# Reshaping a nanobody against an AsnC family regulator

Our target is an AsnC family transcriptional regulator from Actinomycetota.

Here is its sequence: MDDLDRAILAQLRKDARTSISSIASDLKVARATVQHRITRLENDGTIVGYTVKVNPGSSSNVVRAIMSIATEGNTAKSVVTRLSSSPNVTAVHSTNGKWDLIADIQADSLEEFDKAINEIREMKEISSSETNLLLSTYAF

And here is the starting nanobody, numbered straight along the chain: QVQLVESGGGLVQPGGRLRLSCAASGFTDIILYMQWYRQSPGTERELVAAIVMERPKTDYGDSVKGRFTISRDNAKTTVYLEMNSLKPEDTATYYCSAFTTRADYWGRGTQVTVSS

Co-folded model of the target and the binder:
């Protein structure tokens, strides 16, 4: 990935609906170059997909949290696999230090959240965990 | 010692009102939210109401929405359930729960009976 690829990605992160012509004009390159770069970035998996941001503060029921997880022995991979099957786990990160994993949690209600966290807390492979609610999110 | 102590249960006529209280003490973990659940014999425990301790966010079970209100005191040590327009189907043991950063805790429950 070179500097032109990074510049194209920065434009798409700002507005994924930006036209090829607009990107090409802003970056002072040919439209064909931009198109070929985007296609390659999609095909090689650098661009995983496109999505929409929806304001989570417009729903009073949405609950977001992070969950820090310490795993027993050499079990982190199996824990990641089990977490990936939960509809409430939107991402899992391996990390260093006291915790082995950090999971991003989202639920449409406190009741749904409660069930999701308790299922994770009951896993025998987890030696300890700590859950923190995300009270406000400042998106850029 | 972690404690959740419910009070305010009792016998009331249909259409009546009650106020339940839950006093939390002895917690070393941060309490994320507190809840009321209820259970009648032969049924599963169901969510009645929940309140997040750090912001004014509440959740209610469908069967009590508009009739029950969860609130807390300014010191965040006691949670209340105001129950209005009570019906016989509200008869249950009402349990207080505290969901913390590390675990959940349950009170012993208080009985509410709605009968003429």
């Amino acid at each position: 990935m070179d500097d032109l690829d990074r510049a194209i990605l920065a434009q798409l992160r700002k507005d994924a609906r930006t036209s090829i012509s607009s990107i090409a004009s802003d970056l002072k390159v040919a439209r064909a170059t931009v198109q070929h770069r985007i296609t390659r970035l999609e095909n090689d998996g650098t661009i995983v997909g496109y999505t929409v941001k929806v304001n989570p503060g417009s729903s009073s029921n949405v609950v977001r949290a992070i969950m820090s997880i310490a795993t027993e022995g050499n079990t982190a991979k199996s824990v990641v696999t089990r977490l990936s099957s939960s509809p409430n786990v939107t991402a899992v990160h391996s990390t260093n230090g006291k915790w082995d994993l950090i999971a991003d949690i989202q639920a449409d209600s406190l009741e749904e959240f409660d069930k999701a966290i308790n299922e994770i807390r009951e896993m025998k492979e987890i030696s300890s965990s700590e859950t923190n609610l995300l009270l406000s999110t400042y998106a850029f | 010692q972690v404690q959740l102590v419910e009070s305010g249960g009792g016998l009331v006529q249909p259409g009546g009102r009650l106020r339940l209280s839950c006093a939390a003490s002895g917690f070393t973990d941060i309490i994320l939210y507190m809840q009321w659940y209820r259970q009648s014999p032969g049924t599963e425990r169901e969510l009645v109401a929940a309140i997040v301790m750090e912001r004014p966010k509440t959740d209610y079970g469908d069967s009590v929405k508009g009739r029950f209100t969860i609130s807390r005191d300014n010191a965040k040590t006691t949670v209340y359930l105001e129950m209005n327009s009570l019906k016989p189907e509200d008869t249950a043991t009402y349990y207080c729960s505290a969901f913390t950063t590390r675990a959940d805790y349950w009170g012993r429950g208080t009985q509410v009976t709605v009968s003429s």

Every structure and binding effect I describe is computed rather than measured, and may be mistaken.

## 1. F99→Y

We begin in the binder's CDR3 loop, where F99 rests against the target's D114, I117 and R121. Where F99→Y is made, predicted affinity drops steeply, so the starting design remains the running best. The candidate has no reliable placement on the target. Perhaps the added hydroxyl is hard to accommodate against this helix, but I have no contacts to confirm that.

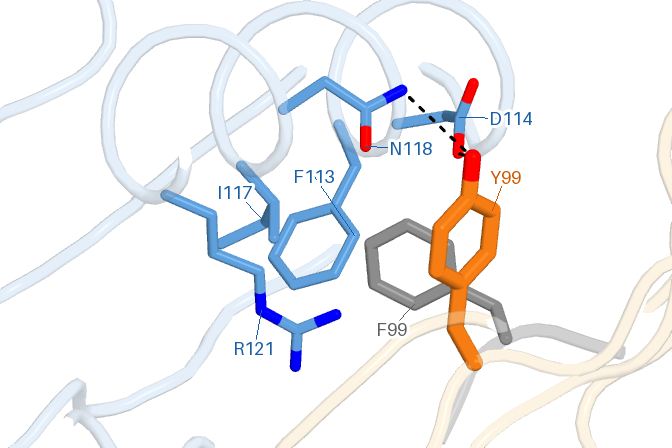
F99→Y near target F113, D114, I117, N118 and R121, with the old side chain gray, the new one orange and target residues blue. Dashes in these pictures mark polar contacts in a single prediction; the description keeps to bonds found in a majority of the models.

## 2. E54→N

Over in CDR2, E54 leans on the target's L135. According to the structural model, E54→N decreases binding, and we leave it behind. Asparagine still touches L135, so the contacts don't explain the loss.

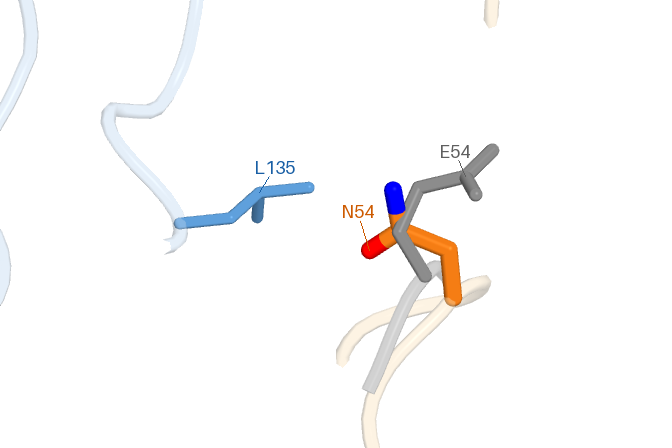
E54→N beside target L135.

## 3. F99→D

Now we replace the F99 ring, which lies against target D114, I117 and R121, with a small acid. My guess, from the predictions, is that F99→D leaves binding about unchanged, and the running best stands. Aspartate forms a salt bridge with R121 but sits near the negative D114. The attraction may roughly pay for that repulsion and the lost packing.

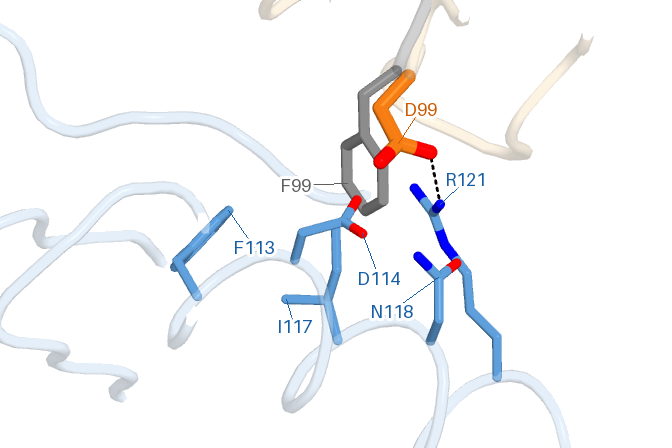
F99→D among target F113, D114, I117, N118 and R121.

## 4. L32→Y

In CDR1, L32 nestles against T131 and L133 on a target strand. Where L32→Y is made, modelled affinity falls sharply, and we keep leucine. No trustworthy complex emerges, so I can only suggest that a rigid, polar-tipped ring fits this strand poorly.

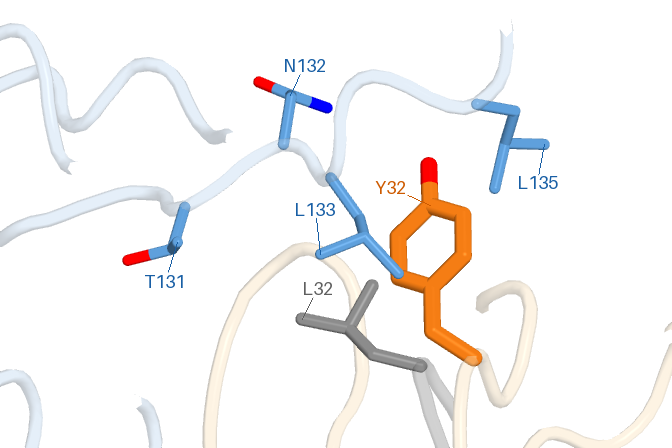
L32→Y beside target T131, N132, L133 and L135.

## 5. L32→H/F99→Y

This candidate changes both L32, which touches target T131 and L133, and F99, which touches target D114, I117 and R121. According to the structural model, L32→H/F99→Y greatly decreases binding, and neither swap stays. The binder cannot be placed with confidence. Since F99→Y alone does similar damage, we learn little about histidine.

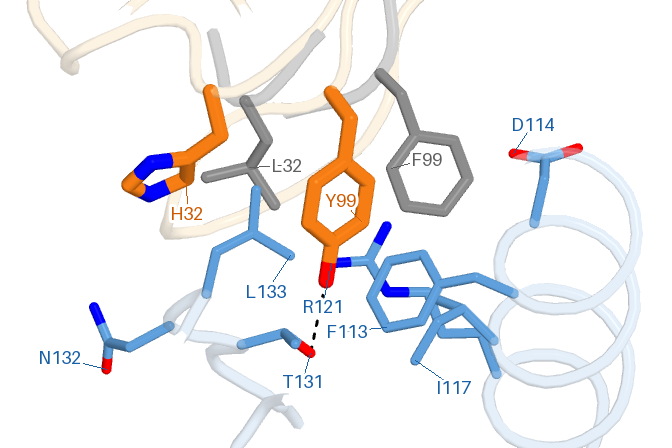
L32→H/F99→Y with target F113, D114, I117, R121 and T131 through L133.

## 6. T101→R

T101, in CDR3, hydrogen-bonds through its backbone to target R121 and to the backbone of target T131, which it also rests against. My guess, going by the computation, is that T101→R weakens binding, so threonine stays.

Arginine preserves those contacts. Elsewhere, binder D59 gains a bond to the target's E111 backbone and binder R102 settles against target E130, while binder F99 loses its packing against target D114. That last shift might matter, but the cause is unclear.

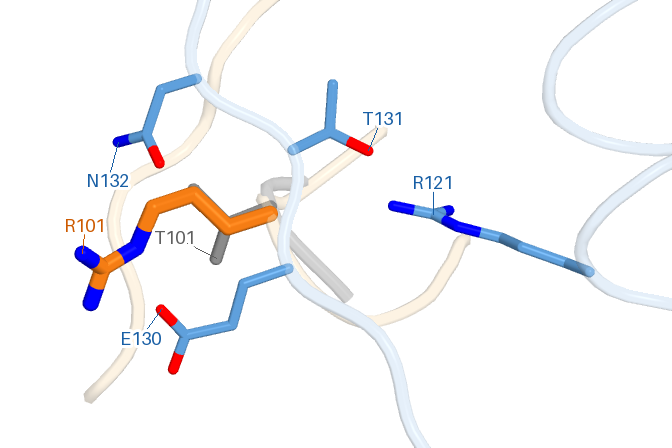
T101→R near target R121, E130, T131 and N132.

## 7. L32→T/A50→P

Here we alter L32, against target T131 and L133, along with CDR2's A50, against target L110. Where L32→T/A50→P is made, expected affinity plunges, and the pair is dropped.

Threonine reaches only L133, proline still meets L110, and binder R55 stops packing against target L135. Reduced coverage of the strand could be responsible, as could proline's constraint on the backbone; we can't separate them.

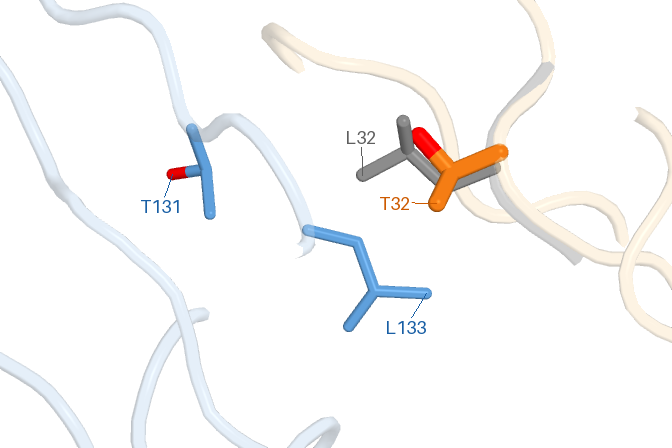
L32→T beside target T131 and L133.

## 8. D59→E/F99→Y

CDR2's D59 touches target L110 and hydrogen-bonds to its backbone, while F99 covers target D114, I117 and R121. According to the structural model, D59→E/F99→Y decreases binding, so the running best is unchanged.

Glutamate contacts target S109 and L110 and bonds to the backbones of L110 and E111, though close to E111's negative charge. Tyrosine touches and hydrogen-bonds to target D114 and N118, leaving I117 and R121. D114 also trades its bond with binder Q35 for one with binder Y37. The loss is milder than with F99→Y alone, so glutamate may help accommodate tyrosine, but the extra hydrogen bonds apparently don't repay the rearrangement.

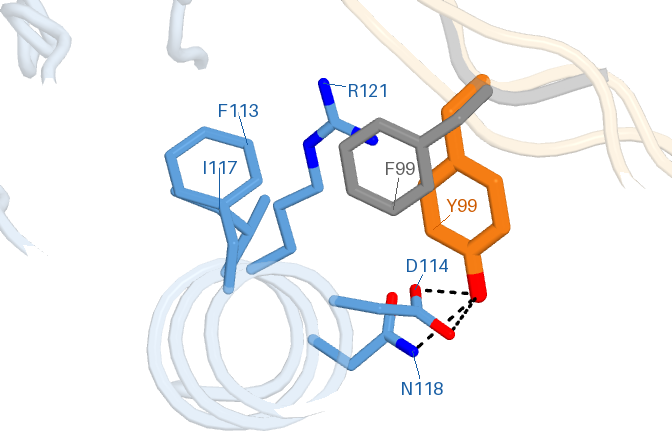
F99→Y among target F113, D114, I117, N118 and R121.

## 9. D29→S/A103→G

D29, in CDR1, has no lasting contact with the target, while CDR3's A103 bonds through its backbone to target R121. My guess, given the predictions, is that D29→S/A103→G weakens binding severely, and we take neither swap.

Serine finds no steady partner either, and glycine only grazes R121. Glycine may loosen the loop, though I can't exclude an indirect effect from position 29.

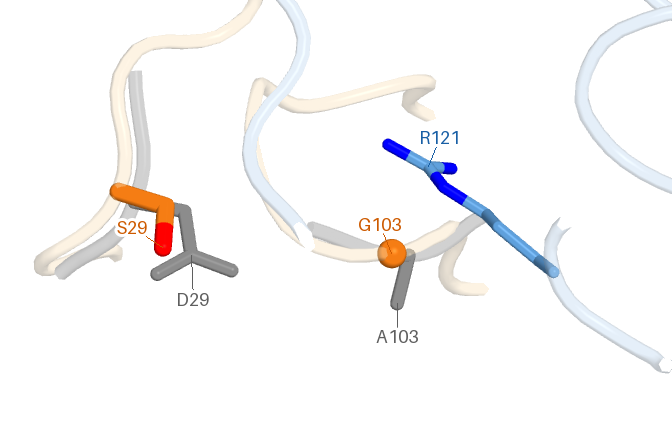
D29→S/A103→G, shown with target R121.

## 10. R102→N

CDR3's R102 has mixed company: a salt bridge with target E130, and the positive target K98 nearby. Where R102→N is made, predicted affinity is essentially preserved, and we stay with arginine. Asparagine bonds to the target's S129 backbone instead. Giving up both an attraction and a repulsion for one hydrogen bond plausibly comes out even.

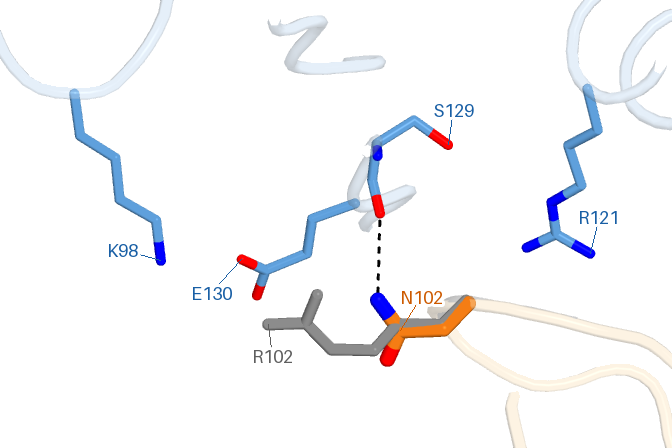
R102→N near target K98, R121, S129 and E130.

## 11. Y33→F

Back in CDR1, Y33 presses against target L110 and F113 and hydrogen-bonds to target D114. According to the structural model, Y33→F increases binding, and this candidate becomes the running best.

The bond goes, but the ring keeps both hydrophobic neighbors. Binder F99 now reaches F113 too, and the backbone of binder R102 bonds to target R121. I infer that this patch prefers a nonpolar ring: burying a hydroxyl means stripping away water, and a hydrogen bond doesn't always repay that cost.

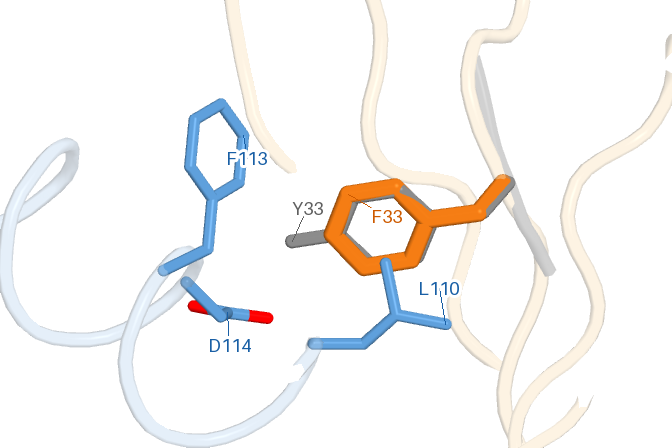
Y33→F against target L110, F113 and D114.

## 12. K57→T

With F33 in place, CDR2's K57 hydrogen-bonds to the backbone of S60 in a target loop. My guess, based on the modelling, is that K57→T leaves binding much the same, and it isn't carried forward. The shorter threonine makes no persistent contact, which suggests that lysine's bond is worth little.

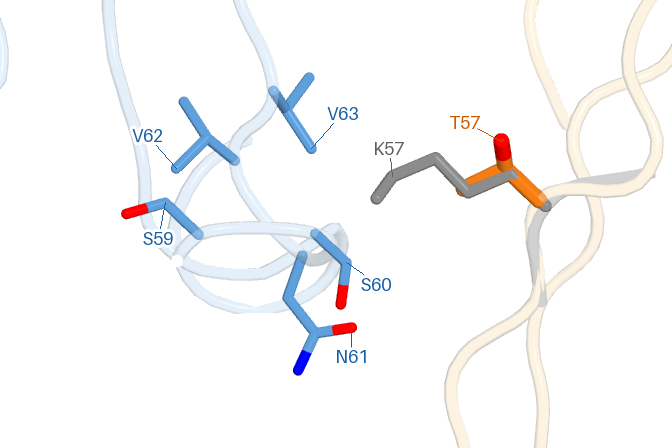
K57→T beside target S59 through V63.

## 13. R102→P

In the running best, R102 pairs with target E130, sits near target K98 and bonds through its backbone to target R121. Where R102→P is made, computed affinity declines, so arginine remains.

Proline merely brushes target R121 and S129. Binder K57 gains packing and a backbone bond at target N61, and binder D104 gains a salt bridge with R121, evidently without making up the difference. Since asparagine is tolerated in candidate 10, I suspect proline's rigidity or lack of polar contacts more than the missing charge.

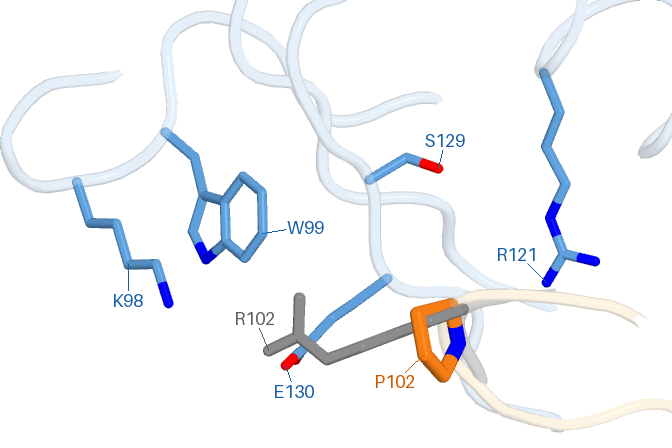
R102→P near target K98, W99, R121, S129 and E130.

## 14. F99→S

The binder's F99 now spans target F113, D114, I117 and R121. According to the structural model, F99→S decreases binding, and we keep the ring.

Serine offers just a hydrogen bond to D114, while binder K57 meets target N61 and binder D104 pairs with R121. The likely cost is lost packing, and unlike aspartate, serine has no salt bridge of its own to compensate.

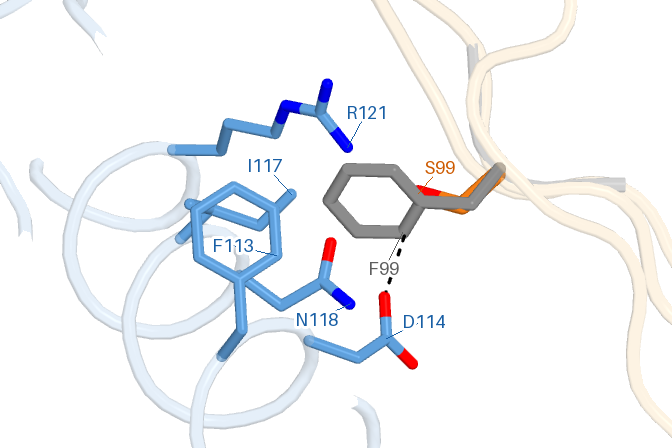
F99→S among target F113, D114, I117, N118 and R121.

## 15. A103→S

At this stage, CDR3's A103 makes only glancing contact with target R121. My guess, from the computed result, is that A103→S leaves binding about unchanged, so alanine stays.

The serine backbone bonds to R121 as binder R102 loses its equivalent bond, and binder K57 gains one to the target's N61 backbone. It looks as though R121 simply changes partners.

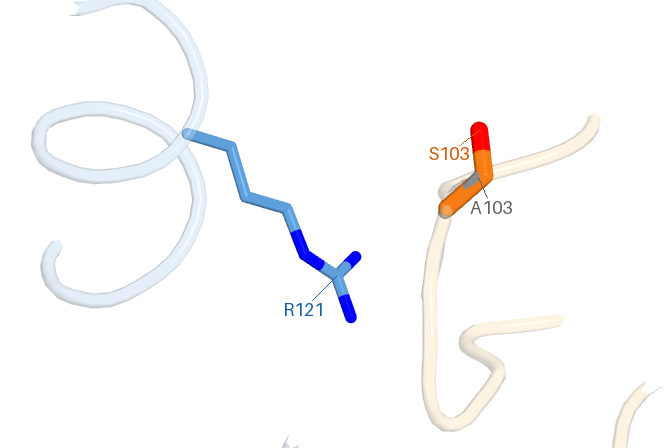
A103→S beside target R121.

## 16. K57→R

We return to K57 and its bond to the target's S60 backbone, this time keeping the charge. Where K57→R is made, predicted affinity climbs, and R57 joins F33 in the running best.

Arginine lies against target N61 and bonds to its backbone, while binder T101 loses its packing against target T131. The broad guanidinium group may hold this loop more effectively. That is tentative, because lysine also reaches N61 in some candidates that bring no gain.

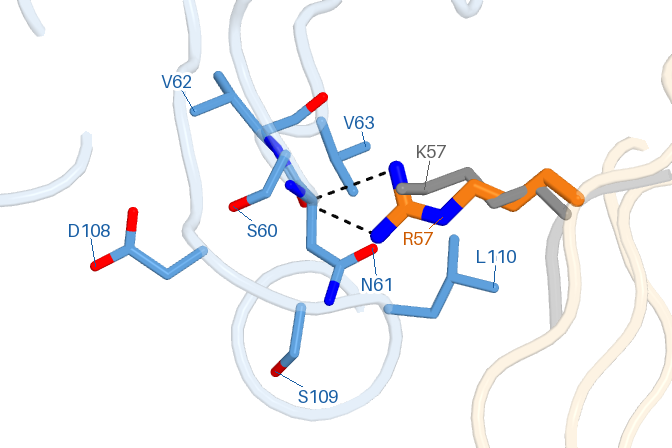
K57→R near target S60 through V63 and D108 through L110.

## 17. R55→Q/D104→S

CDR2's R55 touches target L135 and bonds to target S136. CDR3's D104 bonds to target N118 but lies near the negative target D114. According to the structural model, R55→Q/D104→S increases binding, and both swaps enter the running best.

Glutamine stays against L135 and bonds to its backbone. Serine keeps the N118 bond without bringing a negative charge toward D114. Relief of that repulsion is a reasonable explanation, but neither swap is tested alone, so the credit belongs to the pair.

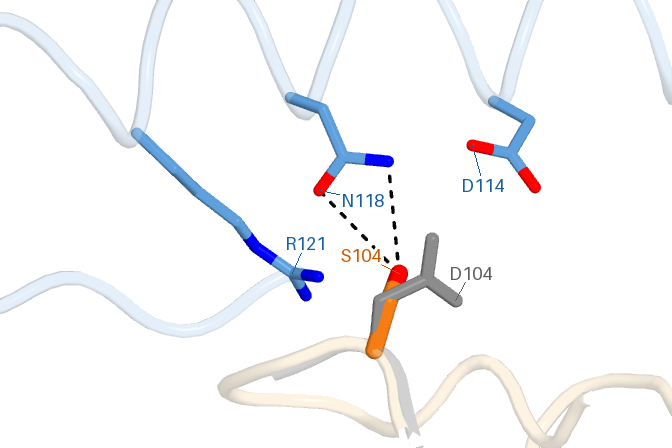
D104→S near target D114, N118 and R121.

## What this target wants

The overall best carries Y33→F/R55→Q/K57→R/D104→S and is predicted to bind far better than the start, with a confidently modelled interface.

Here is its sequence: QVQLVESGGGLVQPGGRLRLSCAASGFTDIILFMQWYRQSPGTERELVAAIVMEQPRTDYGDSVKGRFTISRDNAKTTVYLEMNSLKPEDTATYYCSAFTTRASYWGRGTQVTVSS

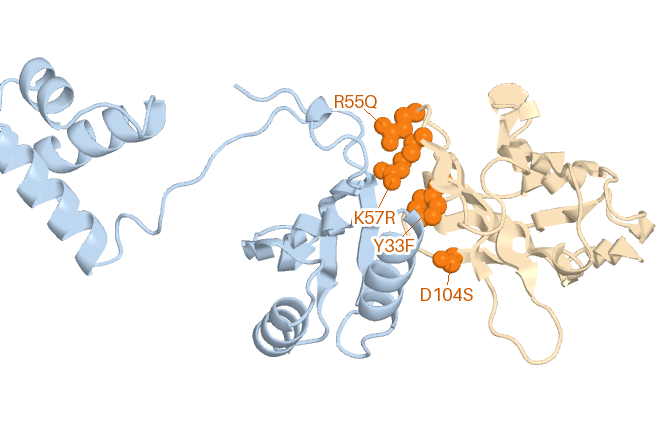
The whole final complex, with the target pale blue, the binder pale orange and side chains that differ from the start as orange spheres.

So what should you take away? The predictions favor nonpolar cover for the target's helical L110, F113 and I117, supplied by phenylalanines at binder positions 33 and 99, with A50 and V52 alongside. They also favor leucine at binder position 32, against the strand carrying target T131 and L133.

Around that core, they favor well-placed polar contacts. Binder Q35 bonds to target D114, while binder Q55, R57 and D59 bond to the target backbone at L135, N61 and L110, respectively. The CDR3 backbone engages target R121 and T131, with threonine preferred over arginine at 101, and a neutral binder S104, adopted together with Q55, reaches target N118.

On the binder, the predictions argue against tyrosine at 32 or 99, serine at 99, asparagine at 54 and proline at 102. Proline at 50 and glycine at 103 are suspect, though seen only in pairs. Above all, be wary of trading hydrophobic packing for an extra hydrogen bond: at the center of this interface, the predictions favor the packing.